A phenylalanine on a loop just past the end of a helix marks the site, lying against the framework and CDR2 of the starting nanobody (VHH). The target is a RelE/ParE family plasmid stabilization system protein from Leptospira.

Target sequence: MKQSELHAEVEEDIIHAIEFYNSCRSGLGEIFFTQYLRTRSFIERFPDGTPRYRYNQDVRKIPIGDFPYSIYYLNLDDKVLILAIIHDSRRPGFWFSRFQTM

Starting binder sequence: EVQLVESGGRLVRTGGSLRLSCAASGRTRSIFIMGWFRQAPGKEREVVAAILLPLGFTWHADFVKGRFTISRDNAKNTVYLQMNSLKPEDTAVYYCAAEVLPFRTLRFAEYWGQGTQVTVSS

In silico complex, binder last:
């Protein structure tokens, strides 16, 4: 079981998603956060149990429950590095600089 | 609370097949991982396979890849372990496990079945 490390911008990714879903319905942001924690626990335990990302084969992508958000991460020798938590409709590439800056 | 009941363990010949079942009951909506572990006599318990719910992403240990497959029944909170090409080294007690993260408390918890014996004869 590996520990996860978050890229510096990921905390804001999470906060943005939570605030968005709470504006849609009271309590929905907490459901999102719970699904994020569940998904993060899975990748910490089984970091190679998820598909590789088509635009960068070092990156893996896994959806957060039934939400249209995904975790993008690197499976490093000693840790999982979470790079982004991004809505599935966002254009690929806007977060790609993050794998240059850890 | 979550209760897990395994079934299907028995004696089979080398090269044979067997399907294990694990039924979850109780407060199952907080379950997000179900998995199979095994423990042979004198050895440590080791993870065999796991599945992330509800999406169904699976993981299998290298020593069972191509031979064992975890799957689930979406309607019944039941997971299966299909075991093919069995070897004497697969002889063990097989345990079902569930990982739980409740929405409100956000406290991880882990539940185990009592195990089912699989014996593979030469």
């Amino acid at each position: 079981m590996k520990q996860s490390e978050l890229h510096a911008e990921v905390e804001e990714d999470i906060i943005h998603a939570i605030e968005f879903y709470n504006s849609c319905r009271s309590g929905l942001g907490e459901i999102f956060f719970t699904q994020y924690l569940r998904t993060r626990s899975f990748i910490e335990r089984f970091p190679d149990g998820t598909p590789r990302y088509r635009y960068n084969q070092d990156v893996r992508k896994i959806p957060i429950g039934d939400f249209p958000y995904s975790i993008y991460y690197l499976n490093l020798d000693d840790k999982v590095l979470i790079l982004a938590i991004i809505h599935d409709s966002r254009r690929p590439g806007f977060w790609f600089s993050r794998f240059q800056t850890m | 609370e979550v209760q897990l009941v395994e079934s299907g363990g028995r004696l089979v010949r080398t090269g044979g097949s067997l399907r294990l079942s694990c039924a979850a009951s109780g407060r199952t909506r907080s379950i997000f991982i179900m998995g199979w572990f095994r423990q042979a006599p004198g050895k440590e318990r080791e993870v065999v396979a796991a599945i992330l719910l509800p999406l169904g992403f699976t993981w299998h240990a290298d020593f069972v890849k191509g031979r064992f497959t975890i799957s689930r029944d979406n309607a019944k909170n039941t997971v299966y372990l299909q075991m093919n090409s069995l070897k004497p080294e697969d002889t063990a007690v097989y345990y079902c496990a569930a990982e739980v993260l409740p929405f409100r408390t956000l406290r991880f918890a882990e539940y185990w079945g009592q195990g089912t014996q699989v014996t593979v004869s030469s």

All structures and binding effects here are computed, and none has been tested by experiment. Numbering runs sequentially along each chain, not by an antibody scheme.

That phenylalanine is target F46. The binder also covers the preceding helix, from target I31 to R45, and reaches the stretch around target P63. Each step makes one mutation in the parent sequence, meaning the best design so far.

## Step 1: F103Q

Binder F103, in CDR3, rests against target I31 and becomes a polar glutamine. The predicted verdict on this variant is that it strongly destabilizes binding.

The model cannot place the mutant reliably, so there are no new contacts to read. An amide is probably a poor partner for the hydrocarbon surface around target I31. The starting design remains the parent sequence.

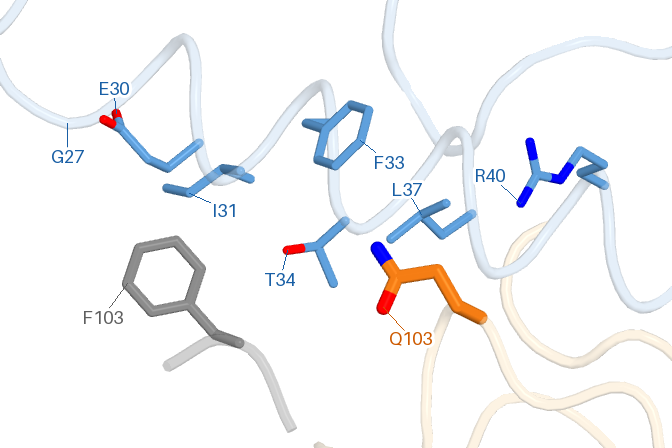
F103Q overlaid on the parent pose near target I31, T34 and L37, with the old side chain in gray, the new one in orange and target residues in blue. Throughout, dashed lines are the polar contacts of just the one model drawn; some don't hold up in repeat predictions, and the text doesn't count them.

## Step 2: W59I

In CDR2, binder W59 lies against target F46 and hydrogen-bonds to target D48. The mutation puts a branched isoleucine there. According to the structural model, W59I greatly decreases binding to the target.

No trustworthy complex emerges. Isoleucine is still hydrophobic but has neither a flat ring nor a side-chain hydrogen-bond donor, and this step alone cannot say which loss matters. W59 stays.

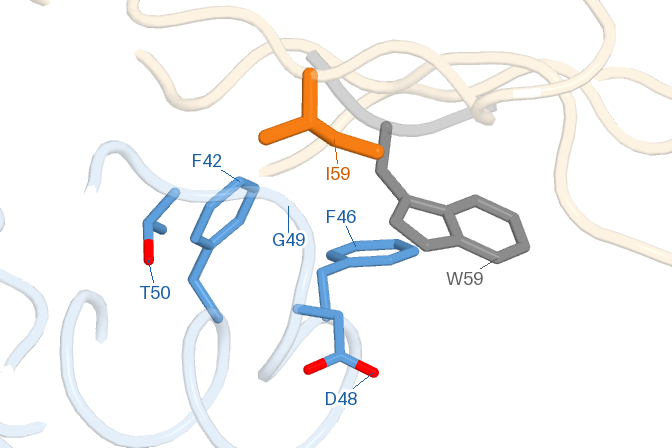
Binder W59I with target F42, F46, D48 and G49.

## Step 3: F108N

Binder F108, toward the end of CDR3, touches target S41 and is replaced by asparagine. My read on F108N from the prediction is that it probably brings a large loss in affinity.

The mutant's position on the target is uncertain. Contact with a small serine hardly explains so large an effect, and I suspect the ring also helps support the shape of CDR3. The mutation is dropped.

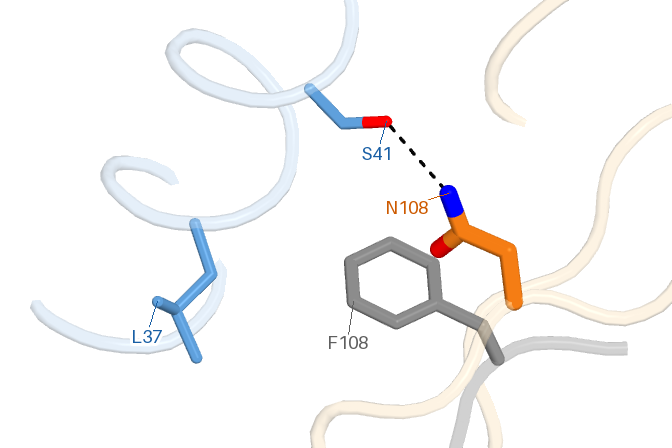
Binder F108N beside target L37 and S41.

## Step 4: F32M

Methionine replaces binder F32, a CDR1 residue that sits against target R38 and S41. The binder with F32M is predicted to underperform the parent sequence by a wide margin.

Its docking is too doubtful to interpret. A rigid ring can offer a broad face to the long side chain of an arginine, and a narrow, flexible methionine may not cover the same surface. F32 is kept.

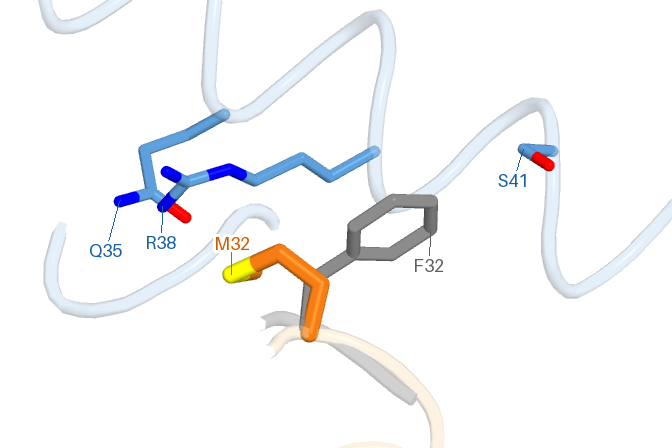
Binder F32M among target Q35, R38 and S41.

## Step 5: L101R

Binder L101, in CDR3, nestles among target T34, L37 and R38 and makes a backbone hydrogen bond to R38. Here it becomes arginine. With L101R on the binder, computed binding is far down against the parent sequence.

The model settles on no dependable arrangement. The likely trouble is a longer side chain in a space that suits leucine, perhaps made worse by a positive charge next to target R38. The parent sequence is unchanged.

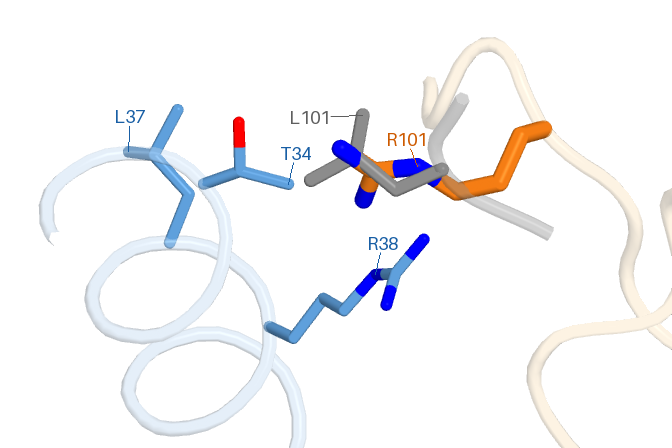
Binder L101R with target T34, L37 and R38.

## Step 6: L52H

Binder L52, in CDR2, meets the ring of target F42 and is exchanged for histidine. Under L52H, predicted binding to the target is much worse.

The histidine's contacts cannot be assigned with confidence. Its ring nitrogens need hydrogen-bond partners when shielded from water, and a phenylalanine surface probably offers little to compensate. Leucine remains.

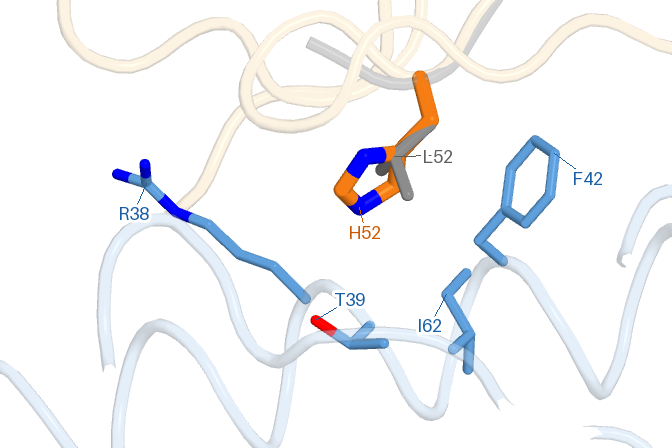
L52H superimposed on the parent pose, with target R38, T39, F42 and I62.

## Step 7: I33V

Binder I33 touches the same target F42 from CDR1. Valine keeps its branching and shortens it by one carbon. For this variant, the computed verdict is a large destabilization of binding.

V33 only grazes target F42, while binder E99 gains some packing against target R45. That gain does not offset the change. I infer that close contact with F42 matters enough for one carbon of reach to count, and I33 stays.

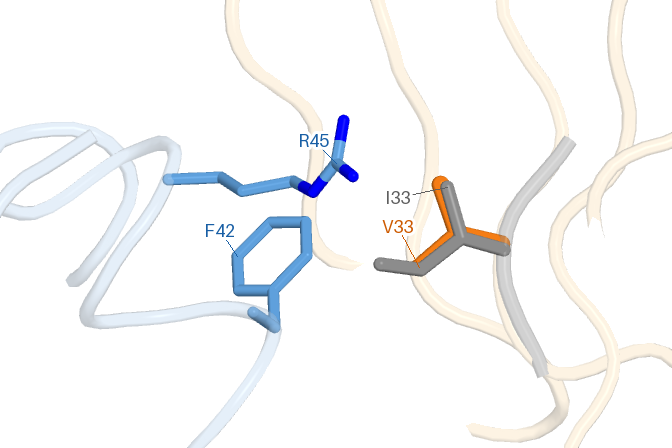
Binder I33V next to target F42 and R45.

## Step 8: F32Q

Binder F32, the CDR1 ring against target R38 and S41, now becomes glutamine. The structural model has F32Q sharply decreasing binding to the target.

There is no credible bound geometry to inspect. Glutamine could in principle hydrogen-bond to arginine or serine, but like methionine it lacks the broad aromatic face, which may be what both substitutions are missing. F32Q is set aside.

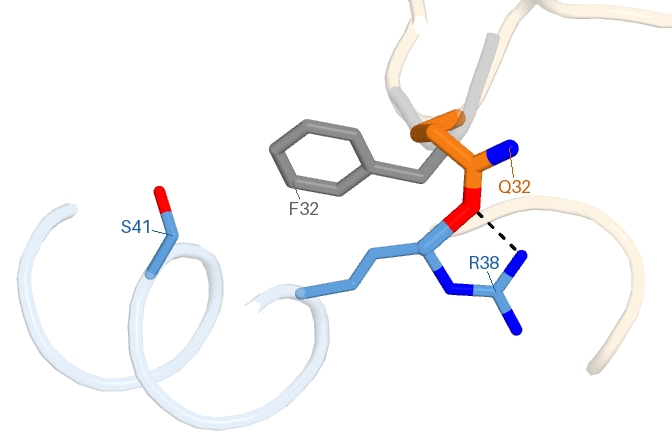
Binder F32Q with target R38 and S41.

## Step 9: L101Y

Tyrosine takes the place of binder L101, which contacts target T34, L37 and R38 from CDR3. Reading the model, I expect L101Y to cost a great deal of affinity.

The variant has no well-defined placement. Tyrosine is uncharged, so repulsion from target R38 cannot be the whole story at this position. A poor fit of the larger side chain would account for both tyrosine and arginine. L101 is retained.

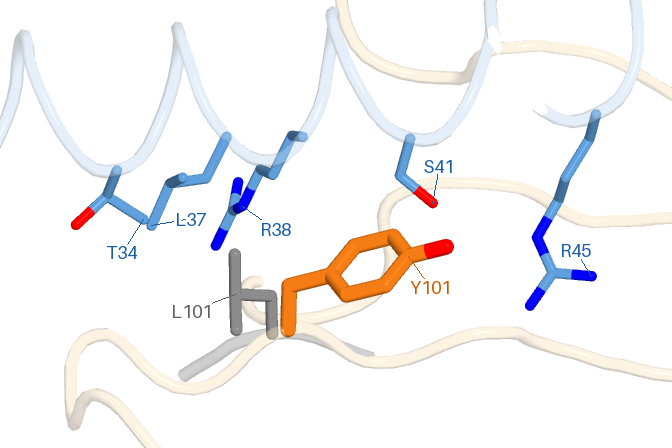
L101Y laid onto the parent pose, near target T34, L37, R38 and S41.

## Step 10: F103I

Binder F103, the CDR3 contact with target I31, changes to isoleucine. The binder with F103I is predicted to outbind the parent sequence.

I103 lies against target T34, about one helical turn along from I31. Taken with the glutamine result, this suggests that the position favors a nonpolar side chain but does not need a ring. A compact, branched shape may sit well beside the threonine's methyl group. F103I is carried forward in the new parent sequence.

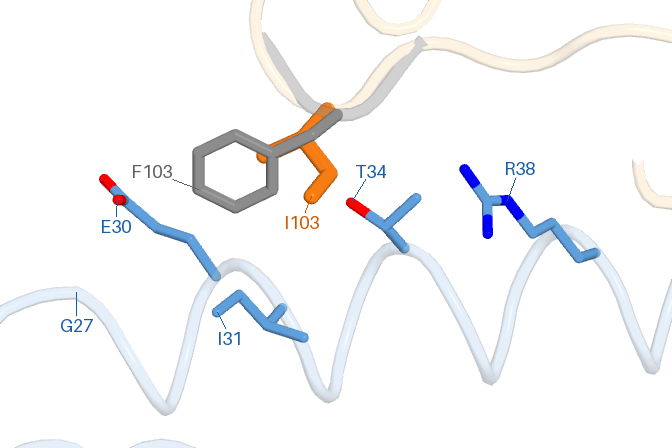
Binder F103I with target E30, I31, T34 and R38.

## Step 11: W59Y

In the F103I parent sequence, binder W59 touches target F46 and D48 and hydrogen-bonds to D48. This CDR2 residue becomes tyrosine. With W59Y on the binder, predicted binding is about flat against the parent sequence.

Y59 keeps the contact with target F46 and loses those with D48. Since isoleucine fares so much worse, an aromatic face against F46 probably matters more than the hydrogen bond. With no clear gain, the parent sequence keeps W59.

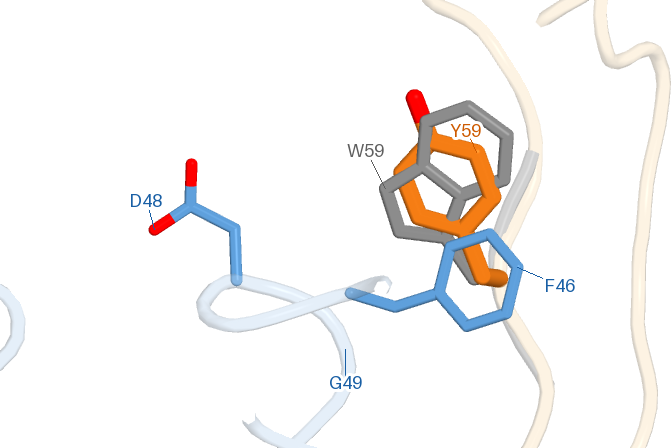
Binder W59Y beside target F46, D48 and G49.

## Step 12: A50F

Binder A50, in CDR2, touches target F46, and the mutation enlarges it to phenylalanine. Under A50F, modeled binding to the target is far worse.

The model gives no convincing complex. Aromatic rings often pair well, but alanine already reaches F46, so an added ring probably crowds the target or neighboring binder side chains. A50 stays.

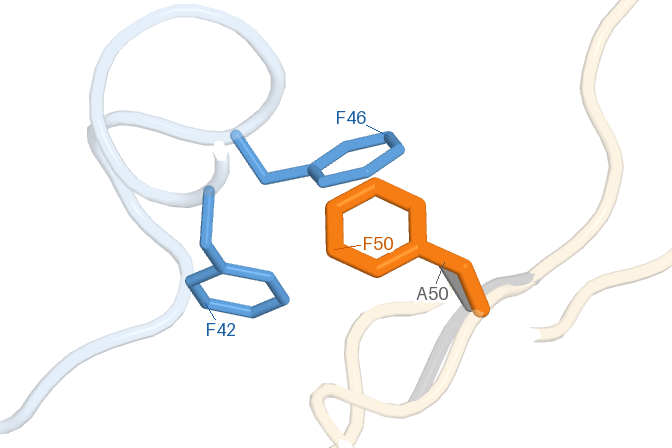
A50F overlaid on the parent pose, with target F42 and F46.

## Step 13: L101V

Binder L101, set among target T34, L37 and R38, is shortened to valine. The verdict from the calculation is that this CDR3 variant is severely destabilizing for binding.

Its contacts remain unresolved. Valine is nonpolar too, but it has less reach and branches closer to the backbone. With arginine, tyrosine and valine all disfavored, the site appears to select leucine's particular length and shape. The mutation is not kept.

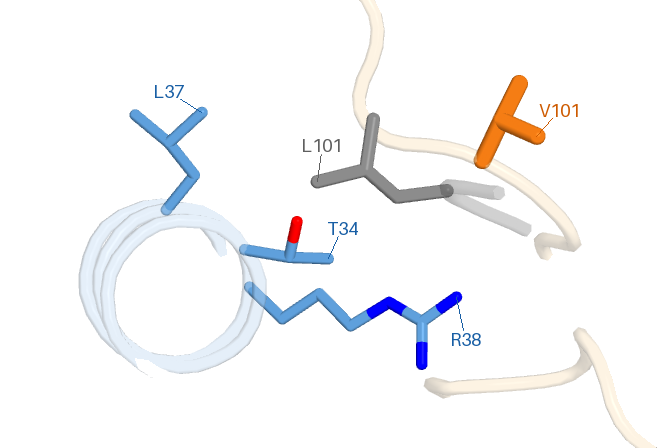
Binder L101V among target T34, L37 and R38.

## Step 14: L106S

Binder L106, further along CDR3, leans on target T34 and is mutated to serine. By the structural model, L106S greatly reduces binding to the target.

No reliable binding mode is found. A small, polar serine probably leaves a gap in the nonpolar patch that binder L101, I103 and L106 form around target T34. L106 remains in the parent sequence.

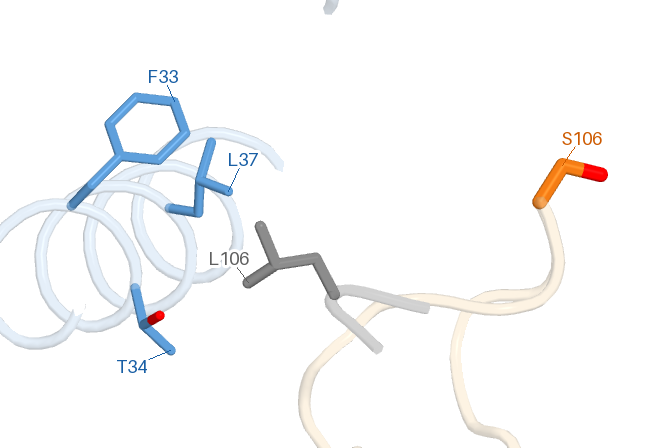
L106S placed on the parent pose, alongside target F33, T34 and L37.

## Step 15: L55S

Serine now replaces binder L55, the CDR2 residue that covers target P63 and G65. My read on the L55S model is a probable steep drop in affinity.

The mutant cannot be docked with any certainty. Proline and glycine have no polar side-chain groups for a hydroxyl to pair with, so leucine's value is likely its coverage of that surface. L55 is kept.

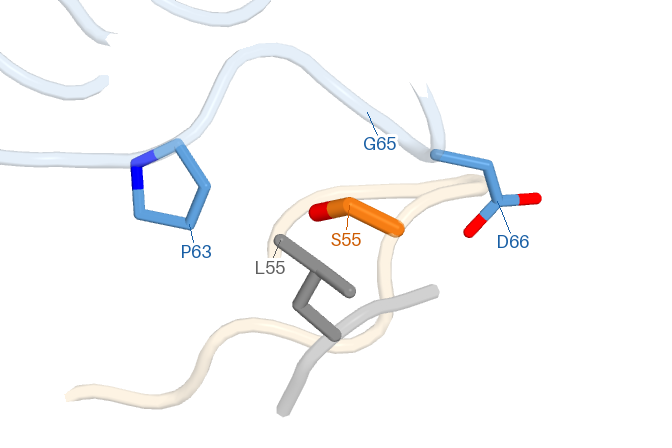
Binder L55S near target P63, G65 and D66.

## Step 16: E99Y

Binder E99, early in CDR3, forms a salt bridge with target R45. The mutation trades its negative charge for a tyrosine ring. In the prediction, the binder with E99Y outbinds the parent sequence.

Y99 lies against target R45. Elsewhere in CDR3, I103 gains contact with target I31 and L106 with target L37, while F108 loses its contact with target S41. A salt bridge carries a cost for stripping water from both charges, and a ring against the arginine may be the better bargain. The altered CDR3 packing could contribute as well. E99Y joins F103I in the parent sequence.

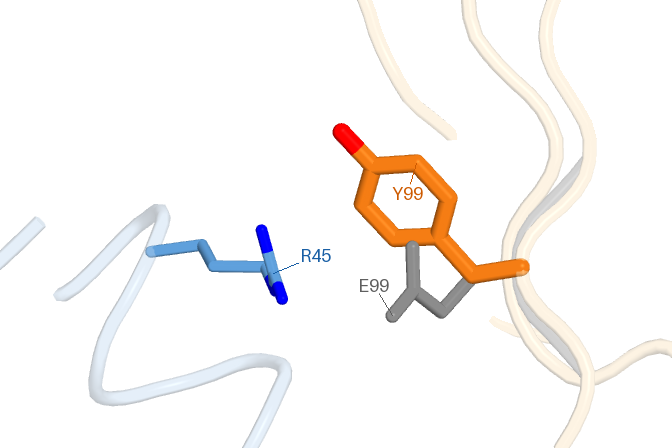
Binder E99Y next to target R45.

## Step 17: F32L

With I103 and Y99 in place, binder F32 still meets target R38 and S41 from CDR1. It becomes leucine. F32L on the binder sends predicted binding far below that of the parent sequence.

The resulting complex is too uncertain for contacts to be read. Methionine, glutamine and leucine differ in polarity and branching, yet each gives a large predicted loss, which points to the flat ring as the useful feature. F32 stays.

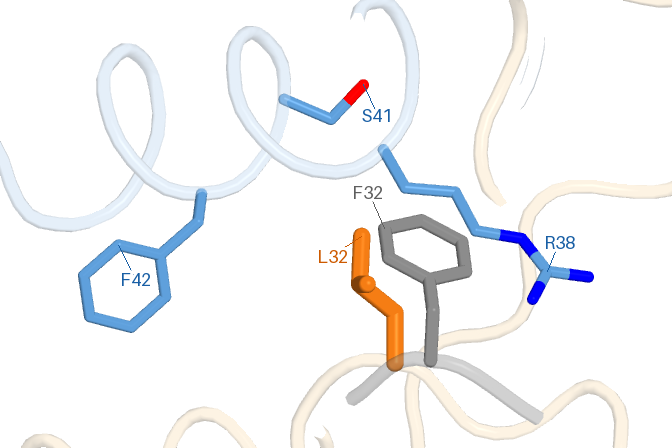
Binder F32L with target R38, S41 and F42.

## The resulting design

The best design carries F103I and E99Y. It is predicted to bind far better than the starting nanobody, and its interface is modeled with confidence.

Final binder sequence: EVQLVESGGRLVRTGGSLRLSCAASGRTRSIFIMGWFRQAPGKEREVVAAILLPLGFTWHADFVKGRFTISRDNAKNTVYLQMNSLKPEDTAVYYCAAYVLPIRTLRFAEYWGQGTQVTVSS

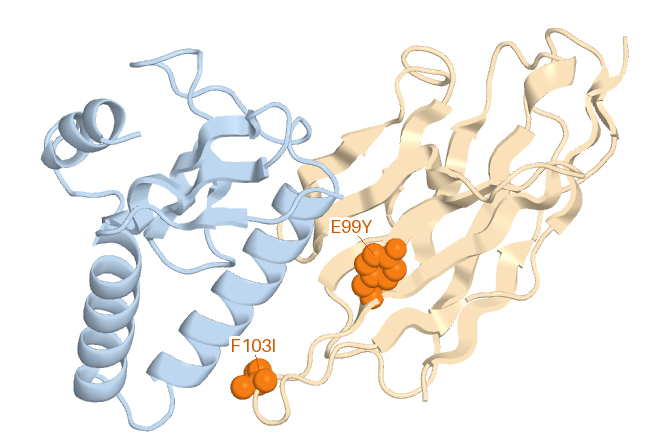
The whole final complex, with the target in pale blue, the binder in pale orange and the changed side chains, Y99 and I103, as orange spheres.

## What this target wants

The predictions favor close, nonpolar packing around target F42 and F46. Binder I33, L52 and F57 meet F42, while binder V47, A50 and W59 meet F46. Position 33 appears to need isoleucine's full reach, 52 a nonpolar side chain, 50 a small one, and 59 an aromatic ring, with tryptophan and tyrosine about equal. Binder L55 extends the nonpolar cover to target P63 and G65. V47 and F57 are never mutated, so their roles rest on modeled contacts alone.

Along target I31, T34 and L37, the models favor the branched aliphatic cluster of binder L101, I103 and L106. Beside the target's arginines they favor rings, with binder F32 at R38 and binder Y99 at R45, the latter even over a salt bridge. Binder F108 is much preferred to asparagine in the starting design, though it lies outside the final interface and may act indirectly.

The predictions argue against putting polar side chains at the nonpolar contacts, adding a bulky ring at binder 50 or 101, trimming binder 33 or 101 to valine, and giving up the aromatic ring at binder 32 or 59.